# Reading a Binder Interface Through Its Mutations

The target is a death domain-containing protein from the Bacteroidota/Chlorobiota group, and the binder is a 69-residue miniprotein.

Target sequence: MELRLKLNELSNVPFSKHLILELLKDFKSPKDKISELIKKGEIFSLRRGLYAVNPIYSANALHPFLIANHLRGPSYVSLESALNYWGFIPERVVETSSVTTKLSKTYKNHFGRFSYQKLPTPYFSYGIKSLEIDNKQTVLIASPEKAICDKVVLTSGVNLRSRKQVKAFLLQDLRVDVEMLQTLNTDLISTWLENAPKNASLEMLIKTLREL

Starting binder sequence: MKRDRDEADEAIKAFKMQLRYGLIEGDDEYYDEFYKEFQKFIRKYGDEEYKELLEEFERIYERFKRRRR

A model of the two together, with the target as the first chain:
Amino acid sequence: MELRLKLNELSNVPFSKHLILELLKDFKSPKDKISELIKKGEIFSLRRGLYAVNPIYSANALHPFLIANHLRGPSYVSLESALNYWGFIPERVVETSSVTTKLSKTYKNHFGRFSYQKLPTPYFSYGIKSLEIDNKQTVLIASPEKAICDKVVLTSGVNLRSRKQVKAFLLQDLRVDVEMLQTLNTDLISTWLENAPKNASLEMLIKTLREL
Amino acid sequence: MKRDRDEADEAIKAFKMQLRYGLIEGDDEYYDEFYKEFQKFIRKYGDEEYKELLEEFERIYERFKRRRR
């Protein structure tokens, strides 16, 4: 009863094993109690050491982007998930896509599939935004400019040597709304070039975007 | 420029949030990797107010490392 109330206060954030063990410290075996809560479906394991309250007991569901931010860090949502959020592509992506400085990895849990692709530093650190989504859930996400650049960098076999190739990539492969491309800040992108992978491709991207 | 300062402010906010997420997880390797990245970023922008934020991060990080032992 009293535990249920404390769990409800955690319903809008992923929480660590450390935190829930502290809440359960007065039980004979806190670790056995965690296992019991999972068996009863009161909490879900997101990955080893990270949990969430079952949304059936919560007025607000955890946003997949917040889950992604906590599953593997340092990281932020980028790629198709960010492009969809910003309205650049219309198709909702089933997998939540993120970038990280760590080795690439995929998680699958009750809340869906979450993927992480590695970016080198300092390029990883450019173009990150902090957003408040749904009832005070603050998440980290690539700007529209960075999400497109991350797609260029991380898509195997992409080498943009001409304006035609850039247009094909953006309009045919990614299917970006052409009107949304005109909103991109190419001056911002140019500040990232010196330390970026595939910098020649990103330079061609900038040239093409400026001529649209 | 105003645009350059706004970008730096957003980046610092993002790094502060990543620090907070790592503190919640209690993962020392996460903190070490993030700390190195944060220092590289701050050196690029080099502003006195961001030095204060770096010092605050170091204090919080050391407190959490002591508690996690």

Every structure and every binding outcome below is computed from modeled complexes of the two proteins, not measured in a lab.

## M17E and E25T

Would M17E and E25T, both in the binder's first helix, disrupt binding to the target?

No, the prediction is that they improve it, and both carry forward. The starting design has no clear docked pose, so its old contacts can't be read. In the new model, the binder's E17 rests against the target's T138 and L140, while T25 only grazes R47 and H70. Glutamate can offer its carbon chain to L140 and its polar end to T138, which may help, but the two mutations can't be separated.

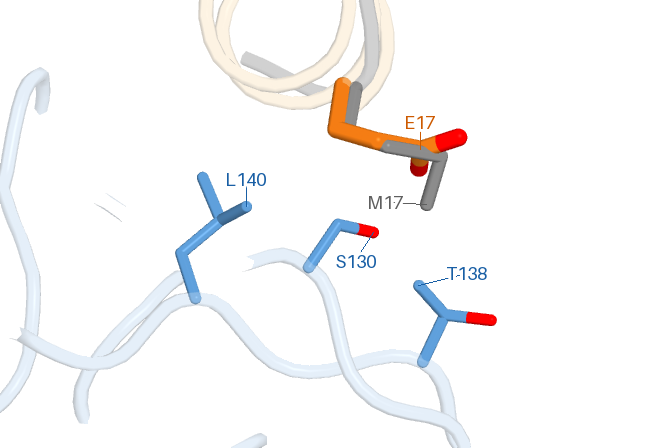
M17E, with the target's S130, T138 and L140; the old side chain is gray, the new one orange and the target's residues blue. In every panel, a dashed line is a polar contact in that particular model; the discussion ignores those that don't recur across predictions.

## D27L and F41M

What would you expect D27L, in the loop after helix 1, and F41M, in helix 2, to do to the strength of binding?

Probably weaken it by a wide margin, so neither is kept. In the best design so far, D27 forms a salt bridge with the target's K102, and F41 sits against Y126. With both changed, the model no longer settles on a clear pose. Leucine has no charge to offer K102, a likely part of the problem, though F41M may share the blame.

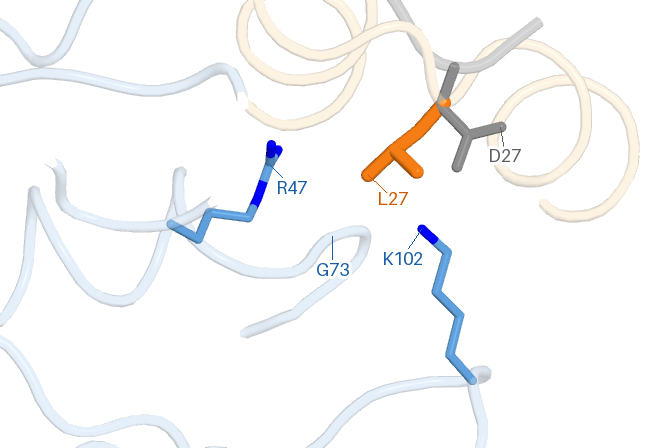
D27L laid onto the earlier design's pose, near the target's R47, G73 and K102.

## E7N and E17K

Do E7N and E17K, both in helix 1, damage binding to the target?

They do, according to the prediction, and the best design so far stands. Before the step, E7 lies against the target's L188, and E17 against T138 and L140. Afterward no dependable pose remains. E7N removes a negative charge and E17K reverses one, which may matter beside a target surface that includes lysines, but the contacts alone don't settle it.

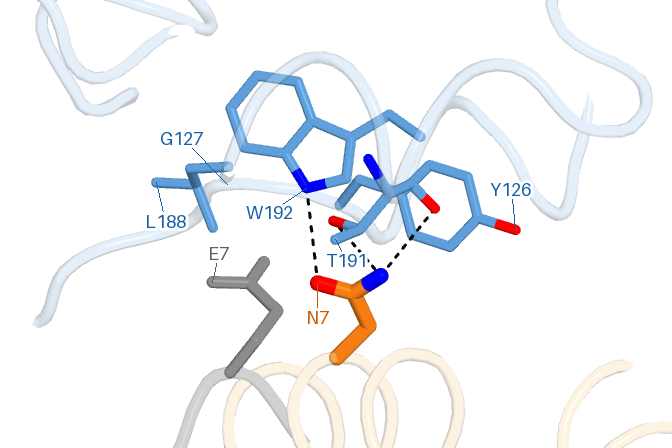
E7N, with the target's Y126, G127, L188, T191 and W192.

## E7L and Q18L

What do E7L and Q18L, again in helix 1, do to the binder's affinity for the target?

They lower it sharply, the model predicts, and both are dropped. Q18 had been touching P74 and L140, with its side chain hydrogen-bonded to the backbone of the target's S75; E7 was against L188. The variant has no clear pose to compare. Leucine can't make Q18's hydrogen bond, but whether that loss matters, or the change at E7 does, can't be told from this pair.

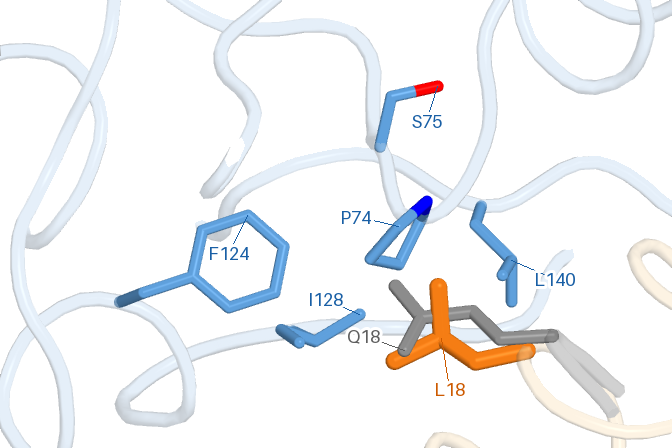
Q18L, with the target's P74, S75, F124, I128 and L140.

## Y30A and E37L

Do Y30A and E37L, both in helix 2, leave the target bound more firmly than the best design so far does?

No, far less firmly by prediction, so both are set aside. Y30 had covered the target's P74 and K102, while E37 lay against T121. The docked arrangement is now lost. Alanine is much too small to replace tyrosine's broad ring, a plausible cause, but E37L changed at the same time.

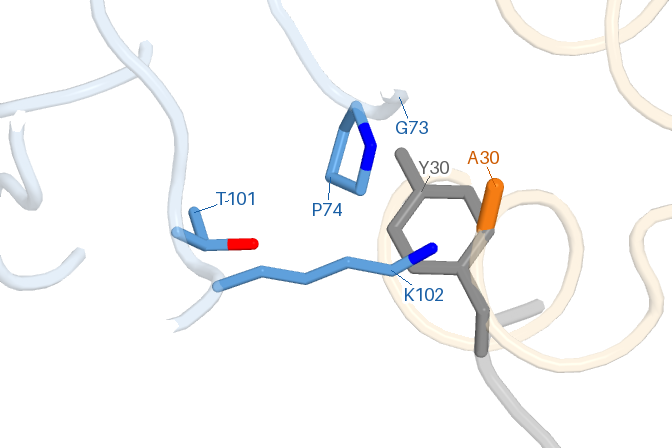
Y30A, with the target's G73, P74, T101 and K102.

## E37L and K40E

Would E37L, now paired with K40E one turn along helix 2, disrupt binding to the target?

No, binding is predicted to improve, and both mutations join the best design so far. E37 had touched only T121; L37 reaches P74, T101 and F124. K40 had no lasting contact, and E40 just brushes P122. Elsewhere, the binder's E33 gains a hydrogen bond to T101 and contact with P74, and I24 meets V13, while the binder's F15 leaves S125 and Y30 leaves K102. A greasy leucine suits P74 and F124, though K40E may contribute too.

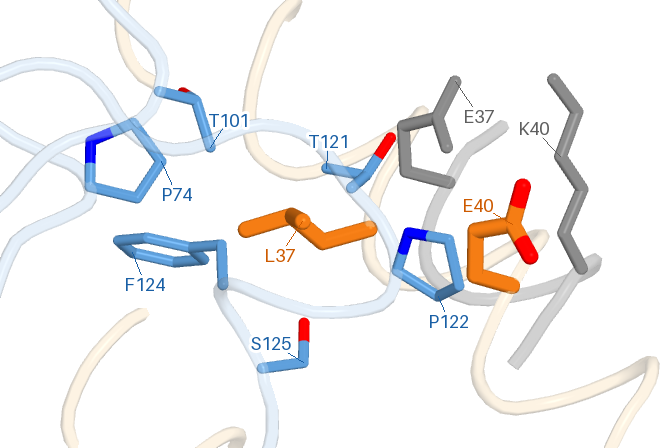
E37L and K40E, with the target's P74, T101, T121, P122, F124 and S125.

## Q18M and Y30A

What would you expect Q18M in helix 1 and Y30A in helix 2 to do to the strength of binding?

Probably weaken it, so the best design so far is unchanged. M18 gives up Q18's contact with P74 and its hydrogen bond to S75's backbone, but keeps L140 and adds F124 and I128. A30 holds on to G73 and loses P74, which the binder's F34 now touches instead. E33 also loses its hydrogen bond to T101 and its contact with K102. The small alanine may leave this area poorly covered, but the pair doesn't isolate it.

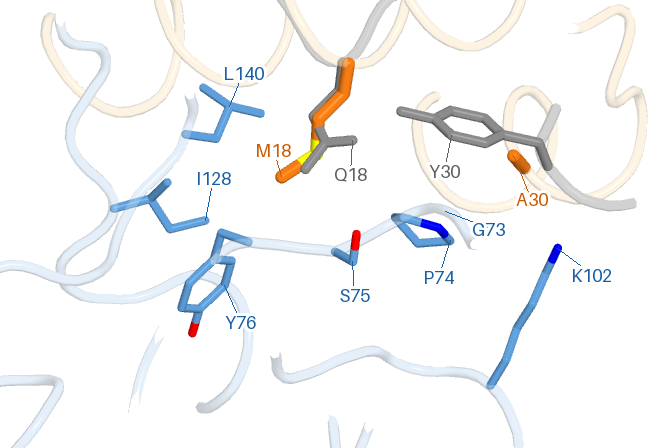
Q18M and Y30A, with the target's G73, P74, S75, Y76, K102, I128 and L140.

## E10W and Y21V

Do E10W and Y21V, both in helix 1, damage binding to the target?

They do, by prediction, and neither is kept. W10 makes more contact than E10 did, reaching K129, S143 and L188. Y21, however, had touched L66, N69, H70 and L140, with side-chain hydrogen bonds to N69 and to the backbone of T138; V21 touches only H70. Valine has neither the ring nor the hydroxyl, so the losses at 21 may outweigh the gains at 10.

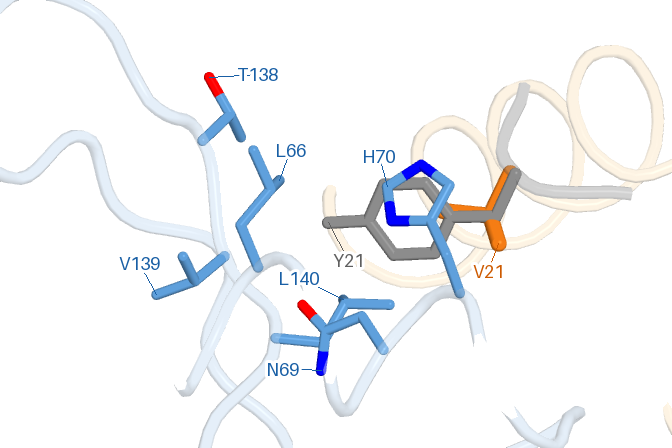
Y21V, with the target's L66, N69, H70, T138, V139 and L140.

## L37F

What does L37F, a lone mutation in helix 2, do to the binder's affinity for the target?

It lowers it, the model predicts, so L37 stays. F37 trades P74, T101 and F124 for P122 and S125. E29 gains a salt bridge with K102 and Y30 a hydrogen bond to N69's backbone, but E33 loses its hydrogen bond to T101 and its contact with K102, and I24 lets go of V13. Phenylalanine is also greasy, so its bulkier ring may simply fit this spot less well.

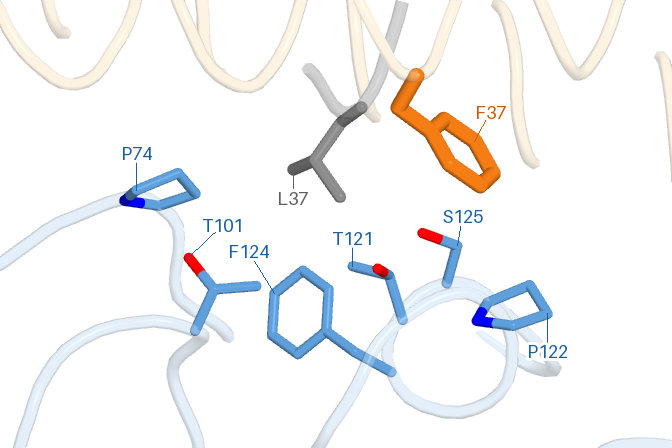
L37F, with the target's P74, T101, T121, P122, F124 and S125.

## E29R and F34Y

Do E29R and F34Y, both in helix 2, leave the target bound more firmly than the best design so far does?

No, much less firmly by prediction, and both are discarded. Neither original residue does much: E29 skims K102, and F34 skims P74. Yet the pose dissolves when both change. Arginine would put a positive charge near the positive K102, a likely source of repulsion, although F34Y can't be cleared.

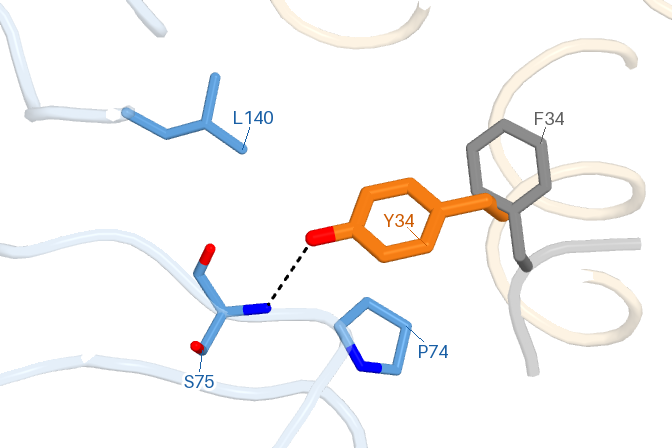
F34Y, with the target's P74, S75 and L140.

## E33I and E40V

Would E33I and E40V, both in helix 2, disrupt binding to the target?

Yes, severely, the prediction says, and the two glutamates remain. E33 had been hydrogen-bonded to T101 and in contact with P74 and K102, while E40 only grazed P122. No clear pose survives. Isoleucine can neither accept that hydrogen bond nor offer a charge to K102, which may explain much of the drop, with E40V's share unknown.

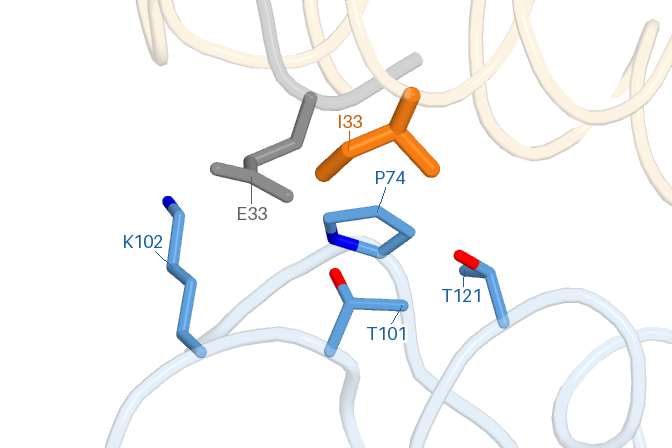
E33I, with the target's P74, T101, K102 and T121.

## Y50Q

What would you expect Y50Q, in helix 3, to do to the strength of binding?

Probably weaken it, so Y50 is retained. Neither Y50 nor Q50 has a lasting contact with the target. The only shifts are elsewhere: E29 gains a salt bridge with K102, and E33 loses its contact with that lysine. These contacts don't explain the result.

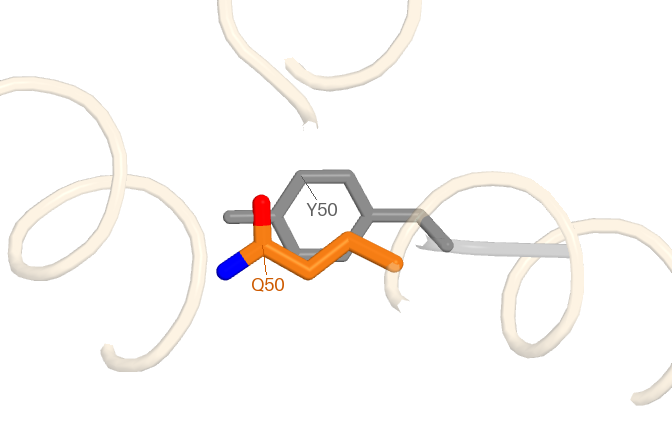
Y50Q, with the old binder laid onto the new pose and no target residue close enough to draw.

## E10A and L37V

Do E10A in helix 1 and L37V in helix 2 damage binding to the target?

They do, heavily, in the model's estimate, and the best design so far holds. E10 had lightly touched I128, K129 and S130; L37 had been against P74, T101 and F124. The variant has no clear pose. Valine is greasy but shorter than leucine, so it may fill the site less well, though E10A could be responsible instead.

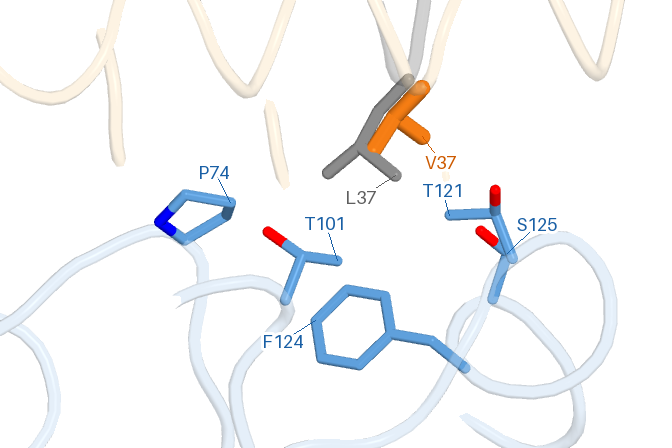
L37V, with the target's P74, T101, T121, F124 and S125.

## Y21N and D27W

What do Y21N in helix 1 and D27W in the following loop do to the binder's affinity for the target?

They lower it greatly, by prediction, and are not carried forward. N21 contacts and hydrogen-bonds H70, but loses Y21's links to L66, N69, T138 and L140. W27 finds no lasting contact where D27 had its salt bridge with K102, and Y30 comes away from P74. Lost aromatic surface at 21 and lost charge at 27 both look costly, but their shares can't be divided.

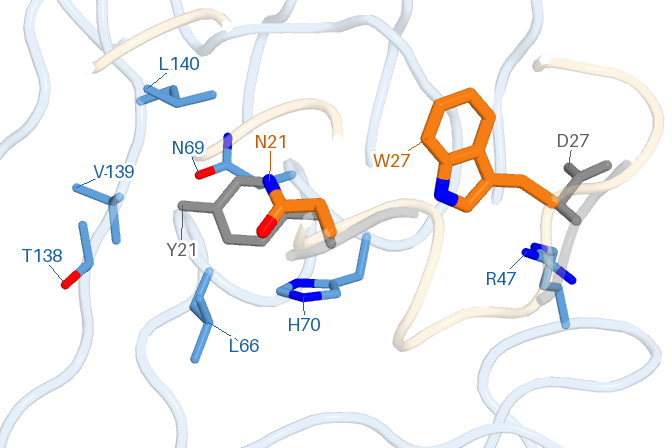
Y21N and D27W, with the target's R47, L66, N69, H70, T138, V139 and L140.

## Y21W and D27F

Do Y21W and D27F, at the same two positions, leave the target bound more firmly than the best design so far does?

No, far less firmly by prediction, so Y21 and D27 stay. The model again finds no clear pose. Tryptophan keeps an aromatic surface but lacks tyrosine's hydroxyl, and phenylalanine can't form a salt bridge with K102. Either change could be enough, or both may be needed.

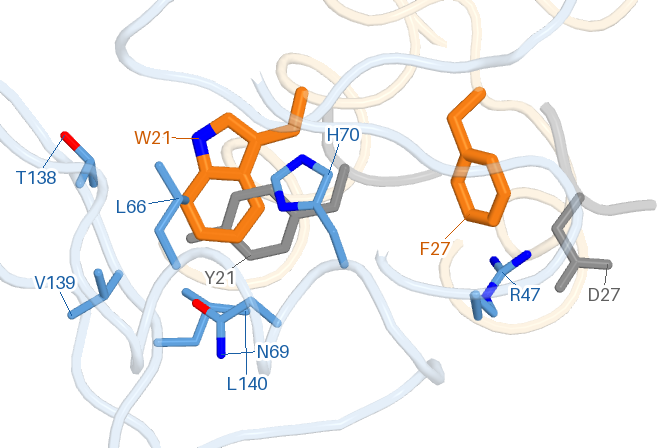
Y21W and D27F, with the target's R47, L66, N69, H70, T138, V139 and L140.

## A14V and T25V

Would A14V and T25V, both in helix 1, disrupt binding to the target?

No, they are predicted to enhance it, and both are carried forward. V14 keeps A14's contact with I128 and adds L140. V25 keeps H70 but loses L50. Elsewhere, E10 gains a side-chain hydrogen bond to S130's backbone, and E40 contacts and hydrogen-bonds T121, while Q18 loses P74 and its bond to S75's backbone. Valine's extra greasy surface at 14 suits I128 and L140, though T25V may also matter.

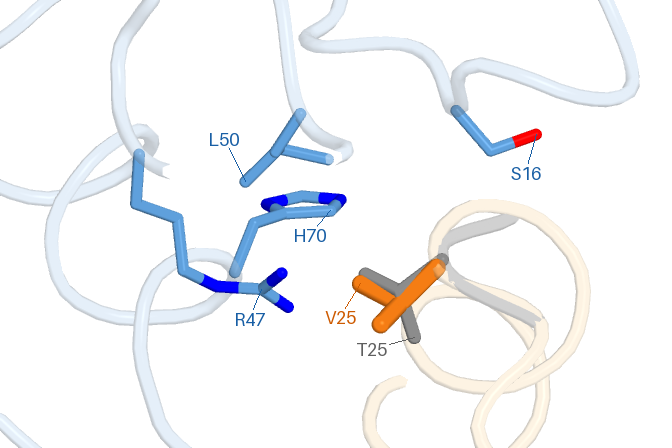
T25V, with the target's S16, R47, L50 and H70.

## Q18M

What would you expect Q18M, on its own in helix 1, to do to the strength of binding?

Probably strengthen it, so M18 is carried forward. Q18 had been left with only L140; M18 touches L140, P74 and F124. R68 also reaches the target's H18, while I24 loses V13 and E33 loses K102. Methionine's long, nonpolar side chain is a good match for these mostly greasy neighbors.

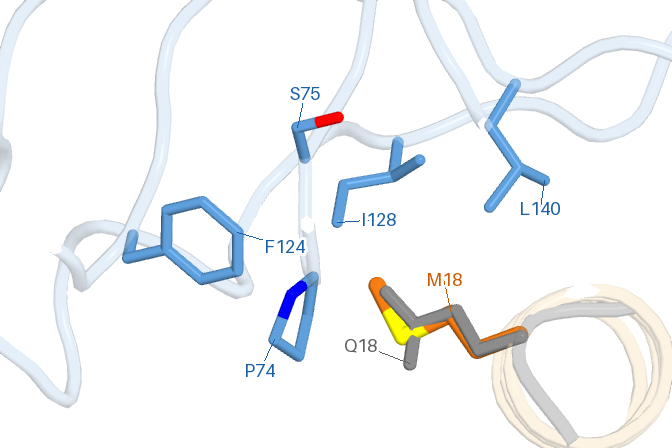
Q18M, with the target's P74, S75, F124, I128 and L140.

## The overall best design

The last step gives the overall best design, predicted to bind far better than the start. It differs by A14V, M17E, Q18M, E25V, E37L and K40E.

Final binder sequence: MKRDRDEADEAIKVFKEMLRYGLIVGDDEYYDEFYKLFQEFIRKYGDEEYKELLEEFERIYERFKRRRR

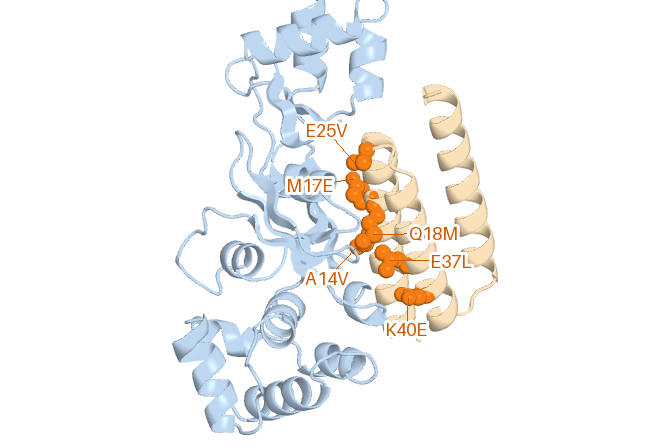
The whole final complex, with the target pale blue, the binder pale orange and the side chains that differ from the start shown as orange spheres.

## What this target wants from a binder

The predictions favor a greasy center with polar contacts around it. Positions 14, 18 and 37 meet the target's P74, F124, I128 and L140, and there they favor valine, methionine and leucine. The case for M18 is the clearest, since that mutation was finally tested alone. At 37, leucine arrived with a partner, but swapping it alone for phenylalanine was predicted to hurt, so greasiness isn't enough; size and shape seem to count.

Position 21 favors tyrosine, which combines aromatic contact with hydrogen bonds to N69 and T138's backbone. Valine, asparagine and tryptophan all fared worse there, though always alongside another mutation. Y30 looks useful against G73 and P74, and both steps that cut it to alanine lost ground, again with partners.

Near K102 and T101, the predictions favor acidic side chains: D27 for its salt bridge, E33 for its hydrogen bond to T101, and probably E29. Avoid greasy replacements at 27 and 33, and a positive charge at 29, bearing in mind that none of these was tested alone. E40, which hydrogen-bonds T121, and E17, beside T138 and L140, also look worth keeping.

Finally, leave Y50 alone even though it touches nothing on the target: changing it was predicted to hurt, for reasons the contacts don't reveal.